Designing a Nanobody Against a Phage Head Closure Protein

A surface built mostly from strands, with hydrophobic side chains scattered among charged and amide groups, poses a mixed chemical problem: a binder must cover the nonpolar patches while finding partners for the polar groups it shields from water. The site considered here lies on a phage head closure protein from Bacillota. However plausible, all the structures and binding effects described are computed, not measured.

Target sequence: MIYKRPIAIEKLNLETEKWEDYLPLVHSNVNKSKGDSEYLNAGALQNKSEKVFKVRYNPMLKAIDGNTQLYRIIFDGQNYNIVGYDDFEERHQEVRLLGVR

Starting nanobody: QVQLQESGGGLVQPGSSLRLSCAASGFTFDDYFMHWVRQAPGKGPEWVSSIDQNRGYINYATSVKGRFSISRDNPSKTLYLQMNSLRPEDSAVYYCARFNNGGGSRNEKAIGYRGQGTQVTVSS

Here is the predicted structure of the unmutated complex.
Amino acid sequence: MIYKRPIAIEKLNLETEKWEDYLPLVHSNVNKSKGDSEYLNAGALQNKSEKVFKVRYNPMLKAIDGNTQLYRIIFDGQNYNIVGYDDFEERHQEVRLLGVR
Amino acid sequence: QVQLQESGGGLVQPGSSLRLSCAASGFTFDDYFMHWVRQAPGKGPEWVSSIDQNRGYINYATSVKGRFSISRDNPSKTLYLQMNSLRPEDSAVYYCARFNNGGGSRNEKAIGYRGQGTQVTVSS
Repeated sequence: MIYKRPIAIEKLNLETEKWEDYLPLVHSNVNKSKGDSEYLNAGALQNKSEKVFKVRYNPMLKAIDGNTQLYRIIFDGQNYNIVGYDDFEERHQEVRLLGVR
Repeated sequence: QVQLQESGGGLVQPGSSLRLSCAASGFTFDDYFMHWVRQAPGKGPEWVSSIDQNRGYINYATSVKGRFSISRDNPSKTLYLQMNSLRPEDSAVYYCARFNNGGGSRNEKAIGYRGQGTQVTVSS
């Protein structure tokens, strides 16, 4: 798998209610998922998108499993809610993060 | 004028169930992920569960998975949390929240709005 698309992963600090750095640079393979579309209408942009972010395993990623809403992905200037975590066959090689906007 | 109001808390015995409700007004409820956050006395706040607008994405904290169920009714602008098999560790004030995560910068507060909370106390 080739990982060329940079992303950042931030963690929500519930005490301060602010996003903080968690993994500020991770290289990913990014693919569209279902429902990834944009609306262009008279200067207004509405974007509902789902993307699968595939990244090399890193032990810090395991914290996201079961805590997905405490983390977000920043990709190409956009914030993605993490709604899925999958360590493919628990091999600790590739993690798939499902991000939605 | 965003308003969130929680209800349905109470004093119950371990093993009991409660259903929390959150009435939302002042914003387009259907366009936002909604969340439950709880805070026990002397502890920091803890994320409990989240539900997306209408795509069916639902997530739970490990500590409540299998016991709690989040749902929403977009026509009535209401968020719910069904809490089963309650334990003393679940005692907390429960808040519904709208996170400001779609457009918020890292310098803005991520929890843009929450209600005043509803107290859940699980005691024998």

Residues are numbered sequentially along each chain, without an antibody numbering scheme. Each candidate is compared with the template, the best design so far, initially the starting nanobody.

1. Gly103→Pro, in CDR3, ranks higher. Both residues only graze the target's Asn79, but contacts appear elsewhere: binder His35 meets target Gln69, while binder Asn100 and Asn101 gain hydrogen bonds to target Trp19 and Arg72, respectively. Proline restricts backbone rotation and may therefore hold the loop in a useful shape. This candidate becomes the template.

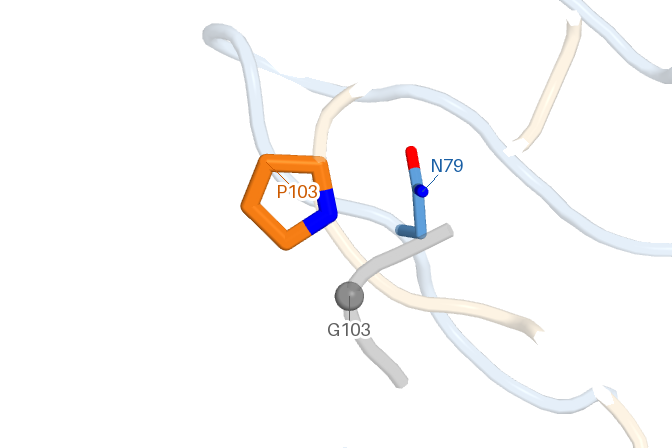
Gly103→Pro near target Asn79, with the old residue in gray, the new in orange and the target's in blue. Dashes in these pictures mark polar contacts in a single prediction; the description keeps to bonds found in a majority of the models.

2. Ser105→Asp/Arg106→Met, both in CDR3, is far inferior by the score. In the template, the serine hydrogen-bonds to target Arg72 and the arginine forms salt bridges with target Glu10 and Asp21. A more negative loop may suit those acids poorly, but the candidate cannot be placed reliably, so its contacts are unknown.

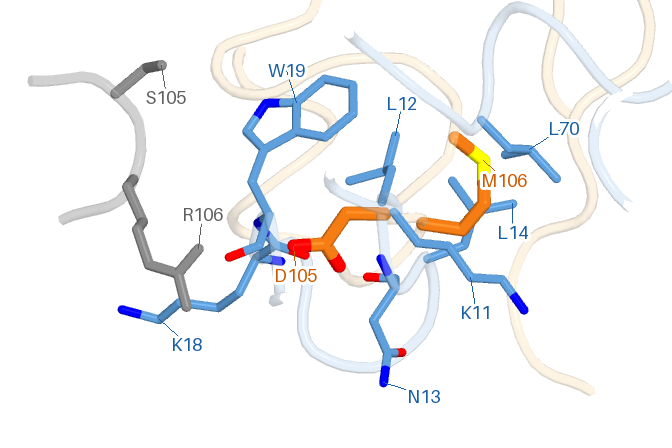
Ser105→Asp/Arg106→Met superimposed on the template's pose, with target residues including Leu12, Lys18 and Trp19.

3. Phe33→Leu/Arg55→Lys, in CDR1 and CDR2, is predicted to destabilize the complex. Phenylalanine lies against the target's Gln69, Asn81, Val83 and Val100, whereas the smaller leucine reaches only Asn81. Lysine gives up arginine's contact with target Lys48 and its hydrogen bond to the backbone of target Arg101. Neither loss can be singled out as the cause.

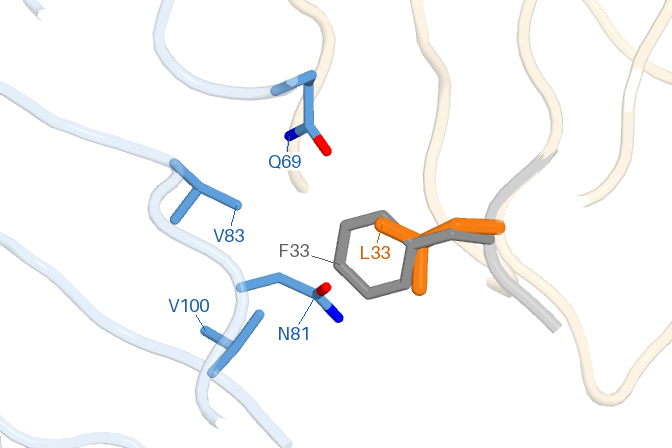
Phe33→Leu with target Gln69, Asn81, Val83 and Val100.

4. Asn101→Gly/Gly102→Tyr/Arg106→Glu, all in CDR3, has lower predicted affinity. Glycine makes backbone hydrogen bonds to target Arg72 and Asn79 but lacks asparagine's bond to target Asn81. Tyrosine merely brushes the surface, losing its predecessor's backbone bond to Asn79. Glutamate forfeits the salt bridges to target Glu10 and Asp21. These polar losses plausibly outweigh a new bridge between binder Asp31 and target Lys48.

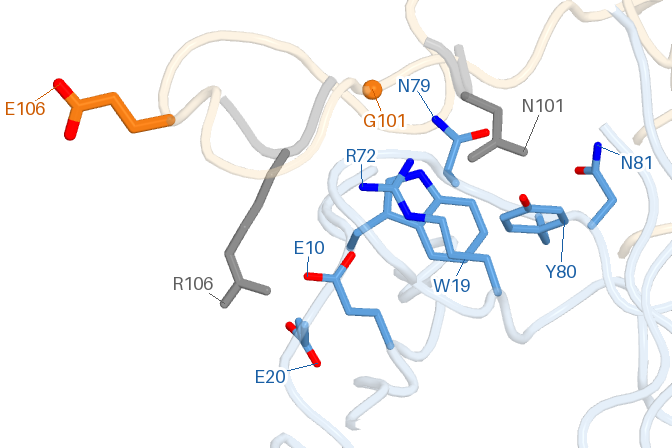
Asn101→Gly and Arg106→Glu with target residues including Glu10, Arg72, Asn79 and Asn81.

5. Ser50→Asn/Ala110→Asn, in CDR2 and CDR3, ranks about level with the template. The nanobody adopts a different pose, in which position 50 leaves target Gln69. Position 110 loses its packing against target Leu12, Lys18 and Trp19, along with its backbone bond to target Glu17. The contacts do not explain why this costs so little, and the template is retained.

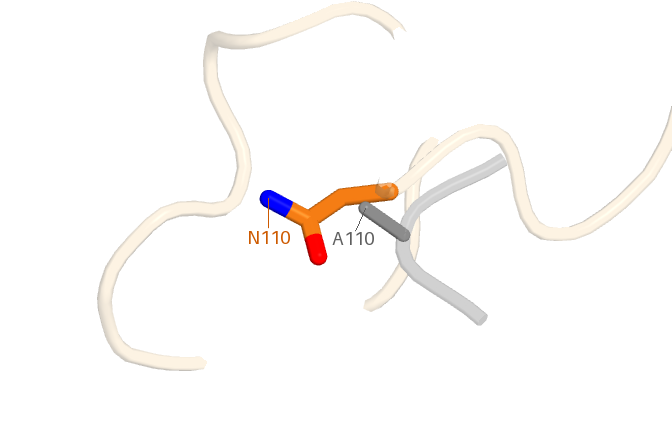
Ala110→Asn, with the template superimposed on the candidate's pose.

6. Tyr57→Phe/Asn101→Gln/Lys109→Arg is expected to hurt considerably. In CDR2, phenylalanine still covers the target's Val83, Leu98 and Val100 but lacks the hydroxyl that bonds to target Glu50. In CDR3, the longer glutamine loses the hydrogen bonds to target Arg72, Asn79 and Asn81. The arginine gains a salt bridge with target Glu17, apparently too little compensation.

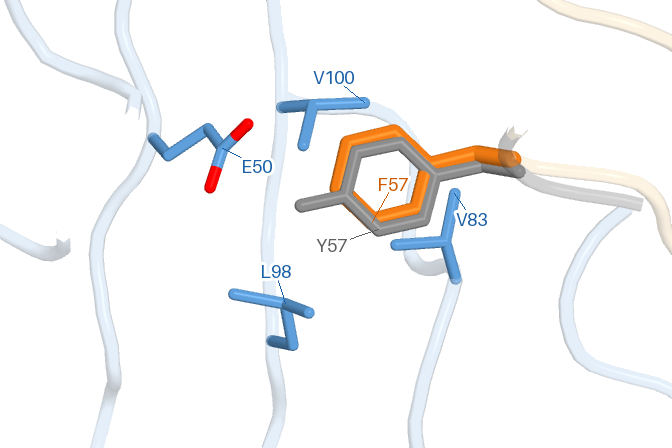
Tyr57→Phe with target Glu50, Val83, Leu98 and Val100.

7. Asn54→Arg/Asn101→Gln/Gly102→Pro ranks lower. The pose shifts, and CDR2 position 54, previously unengaged, reaches target Asn79 and Asn81. The CDR3 positions, which hydrogen-bond to that same region in the template, lose all stable contact. The exchange appears unfavorable, although the replacements cannot be judged separately.

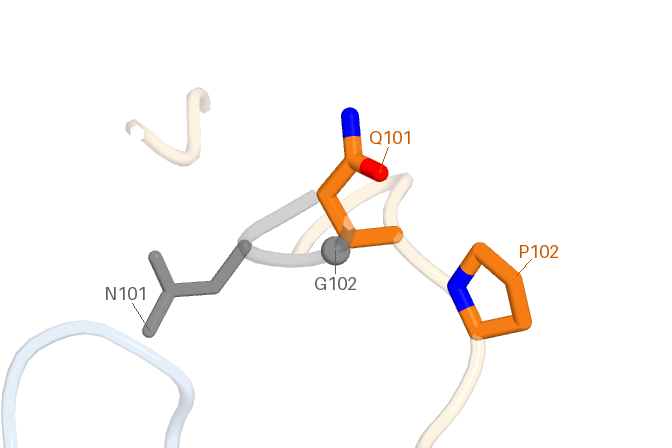
Asn101→Gln and Gly102→Pro, with the template overlaid on the candidate's pose.

8. Arg55→Gly/Ala110→Arg is predicted to stabilize the complex. Locally, contacts diminish: glycine releases target Lys48 and Arg101, and the new arginine keeps only the contact with target Lys18. The pose shifts, however, so that binder Phe99 rests against target Leu14 and makes a backbone hydrogen bond to target Trp19, while the backbone of binder Asn100 bonds to target Arg72. The benefit may come from this reseating of CDR3. Both replacements enter the template.

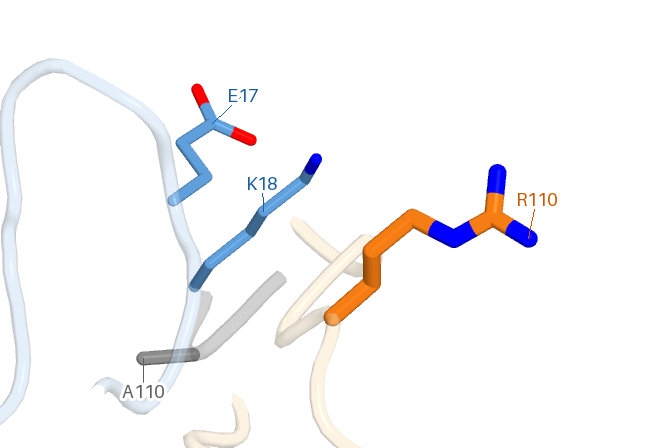
Ala110→Arg near target Glu17 and Lys18, with the earlier binder overlaid on the candidate's pose.

9. Phe33→Tyr ranks far lower. With just a hydroxyl added, the ring stays against target Asn81 but leaves Val83 and Val100, and binder Tyr57 loses contact with target Leu98. The longer, more polar side chain probably fits poorly beside this hydrophobic patch and disturbs its neighbor.

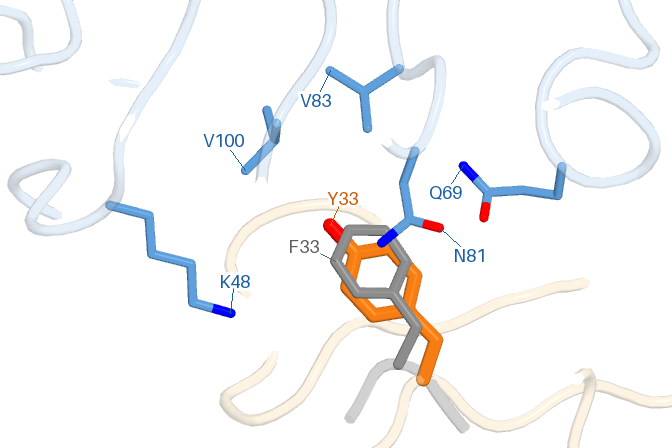
Phe33→Tyr with target Lys48, Gln69, Asn81, Val83 and Val100.

10. Phe33→Met/Ser50→Gln/Arg106→Ser is superior by the score. Methionine retains only target Asn81, and glutamine, like the serine before it, makes only glancing contact. Arg106, by now lying against target Gly77 and Gln78 without its earlier salt bridges, gives way to a serine nestled against target Ile74 and Gly77. The side chain of binder Asn100 gains hydrogen bonds to target Arg72 and Asn81 as binder Asn101 releases Asn81. This reorganization may explain the gain, and it seems that position 33 need not touch the valines. All three replacements are carried forward.

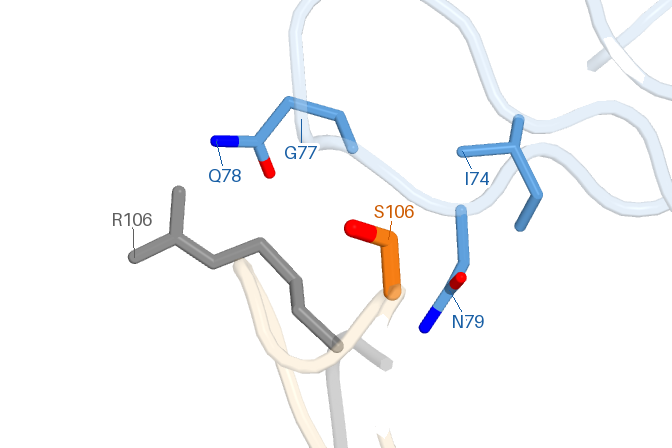
Arg106→Ser with target Ile74, Gly77, Gln78 and Asn79.

11. Asn54→Glu/Glu108→Leu is expected to hurt. Position 54 trades a hydrogen bond to the backbone of target Ala44 for a salt bridge with target Lys48. In CDR3, position 108 loses its backbone bond to target Arg72, and binder Ile111 comes away from target Leu12. The new charge pair seemingly cannot offset a loosened loop.

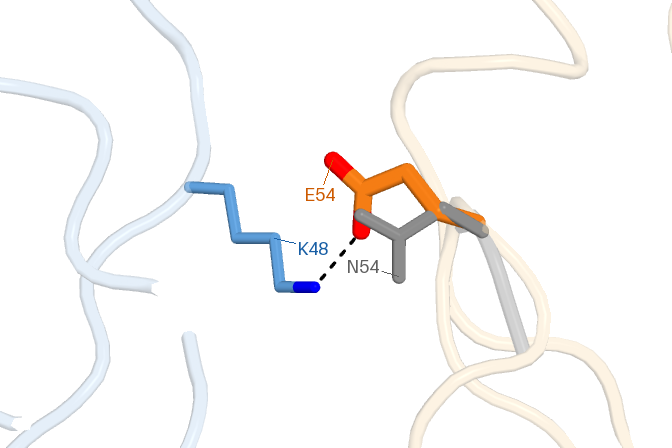
Asn54→Glu near target Lys48, with the template superimposed on the candidate's pose.

12. With Asp52→Trp/Lys109→Pro, predicted affinity is much lower. In CDR2, tryptophan reaches target Val100, whereas aspartate has no lasting contact. Proline, lacking both a positive charge and a backbone NH, abandons lysine's salt bridges to target Glu10 and Asp21 and its backbone pairing with target Trp19. That is a likely cost, though binder Tyr57 also loses packing, perhaps crowded by the tryptophan.

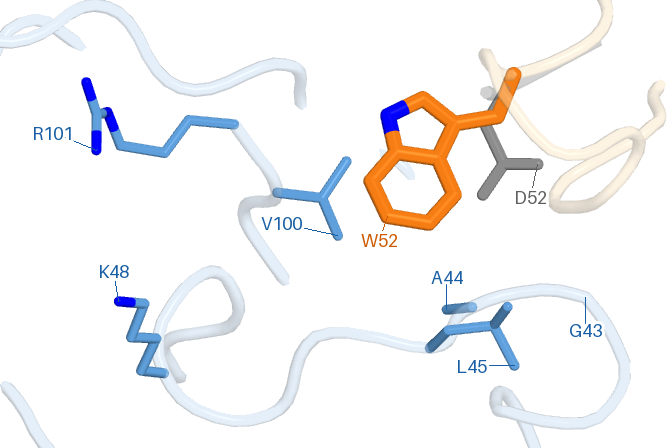
Asp52→Trp with target residues including Ala44, Lys48, Val100 and Arg101.

13. Gln50→His is predicted to destabilize the complex strongly. Histidine sits more closely against target Gln69 than glutamine does. Yet binder Asn100 loses its hydrogen bonds to target Arg72 and Asn81, while binder Asn101 takes up Asn81 again. The rigid ring may obtain its local contact at the expense of the CDR3 arrangement.

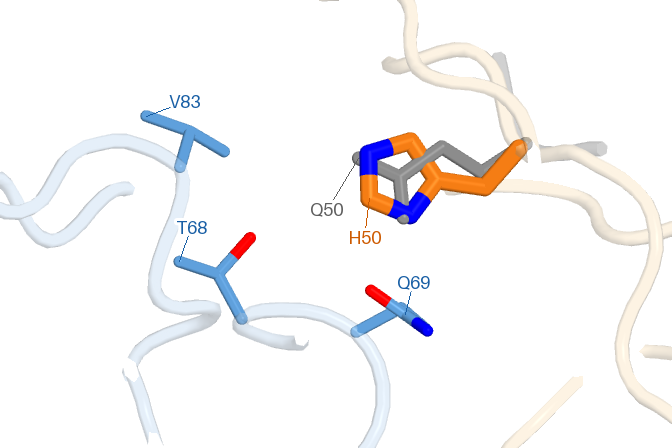
Gln50→His with target Thr68, Gln69 and Val83.

14. Asn100→Gln/Ser106→Leu ranks far below the template. Both replacements enlarge CDR3 residues already engaged with the target, the asparagine with Arg72 and Asn81 and the serine with Ile74 and Gly77. Room may be limited at either position, but no dependable pose emerges to test that inference.

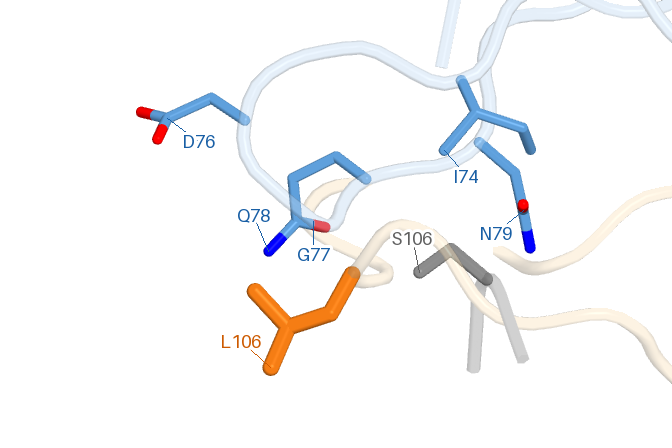
Ser106→Leu superimposed on the template's pose, with target Ile74, Asp76, Gly77, Gln78 and Asn79.

15. Gly104→Ser/Arg110→Tyr, both in CDR3, is markedly inferior by the score. Tyrosine preserves the contact with target Lys18, while serine touches target Ile74 but loses glycine's backbone bond to target Gln78. The side-chain bonds of binder Asn100 disappear again. The loop may need glycine's conformational freedom, although the lost positive charge could also matter.

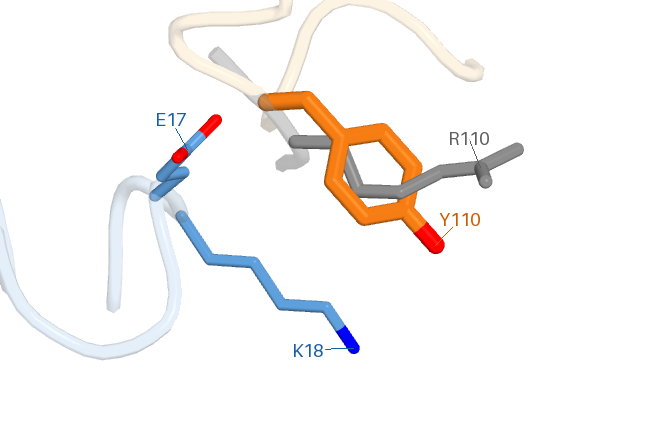
Arg110→Tyr with target Glu17 and Lys18.

16. Met33→Asn/Asn54→Glu/Gly104→Tyr is expected to hurt greatly. The replacements alter every CDR, at positions that in the template engage target Asn81, Ala44 and Gln78, respectively. The outcome is consistent with a preference for glycine at 104, but the candidate's placement is too uncertain for contacts to explain it.

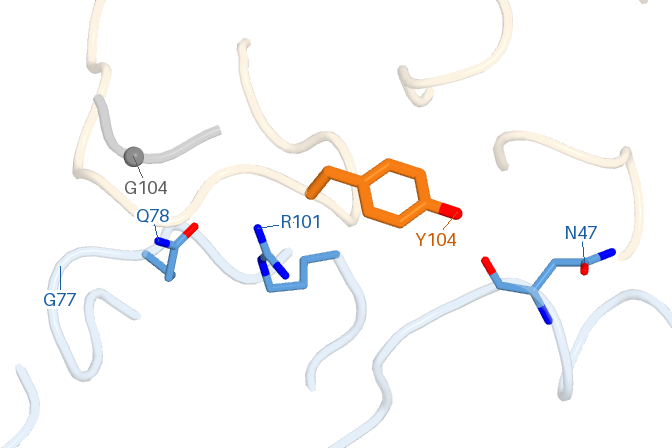
Gly104→Tyr overlaid on the template's pose, with target Asn47, Gly77, Gln78 and Arg101.

The best design overall is candidate 10, which carries Phe33→Met/Ser50→Gln/Arg55→Gly/Gly103→Pro/Arg106→Ser/Ala110→Arg. It ranks far higher than the starting nanobody, and its interface is predicted with confidence.

Final sequence: QVQLQESGGGLVQPGSSLRLSCAASGFTFDDYMMHWVRQAPGKGPEWVSQIDQNGGYINYATSVKGRFSISRDNPSKTLYLQMNSLRPEDSAVYYCARFNNGPGSSNEKRIGYRGQGTQVTVSS

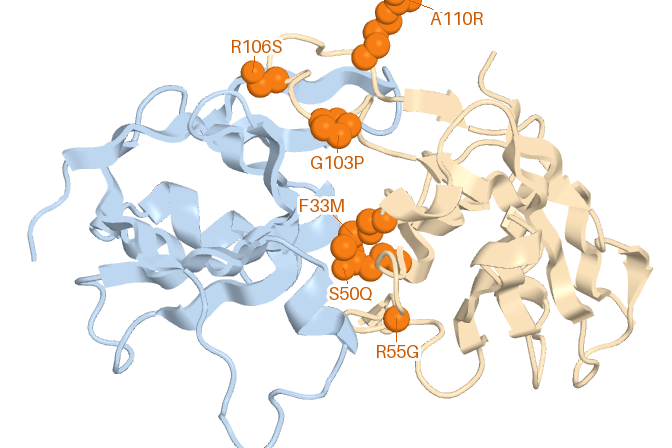
The final complex, with the target in pale blue, the binder in pale orange and the side chains that differ from the start as orange spheres.

The predictions favor a binder that lays CDR3 along the target's strands. Hydrophobic Phe99 and Ile111 cover target Leu12, the short amide of Asn100 links target Arg72 and Asn81, and cationic Lys109 pairs with target Glu10 and Asp21. Backbone hydrogen bonds secure the loop to the target's Glu17, Trp19, Arg72 and Gln78. In CDR2, Tyr57 offers a ring to target Val83, Leu98 and Val100 and a hydroxyl to target Glu50. The framework adds Pro45 against target Leu14, Trp47 against target Gln69 and Arg114 bridging to target Glu17. Several of these roles rest on modelled contacts alone.

Around this core, the predictions favor proline at binder position 103, the only gain isolated by a single replacement. Gly55 with Arg110, and Met33 with Gln50 and Ser106, are favored as groups. Tyrosine at 33 and histidine at 50 are each strongly disfavored, as are the tested combinations that enlarge Gly104, enlarge Asn100 and Ser106, remove the Tyr57 hydroxyl or put proline at 109. On this surface, a new salt bridge or packing contact is seldom predicted to repay a loss of hydrogen bonds from CDR3.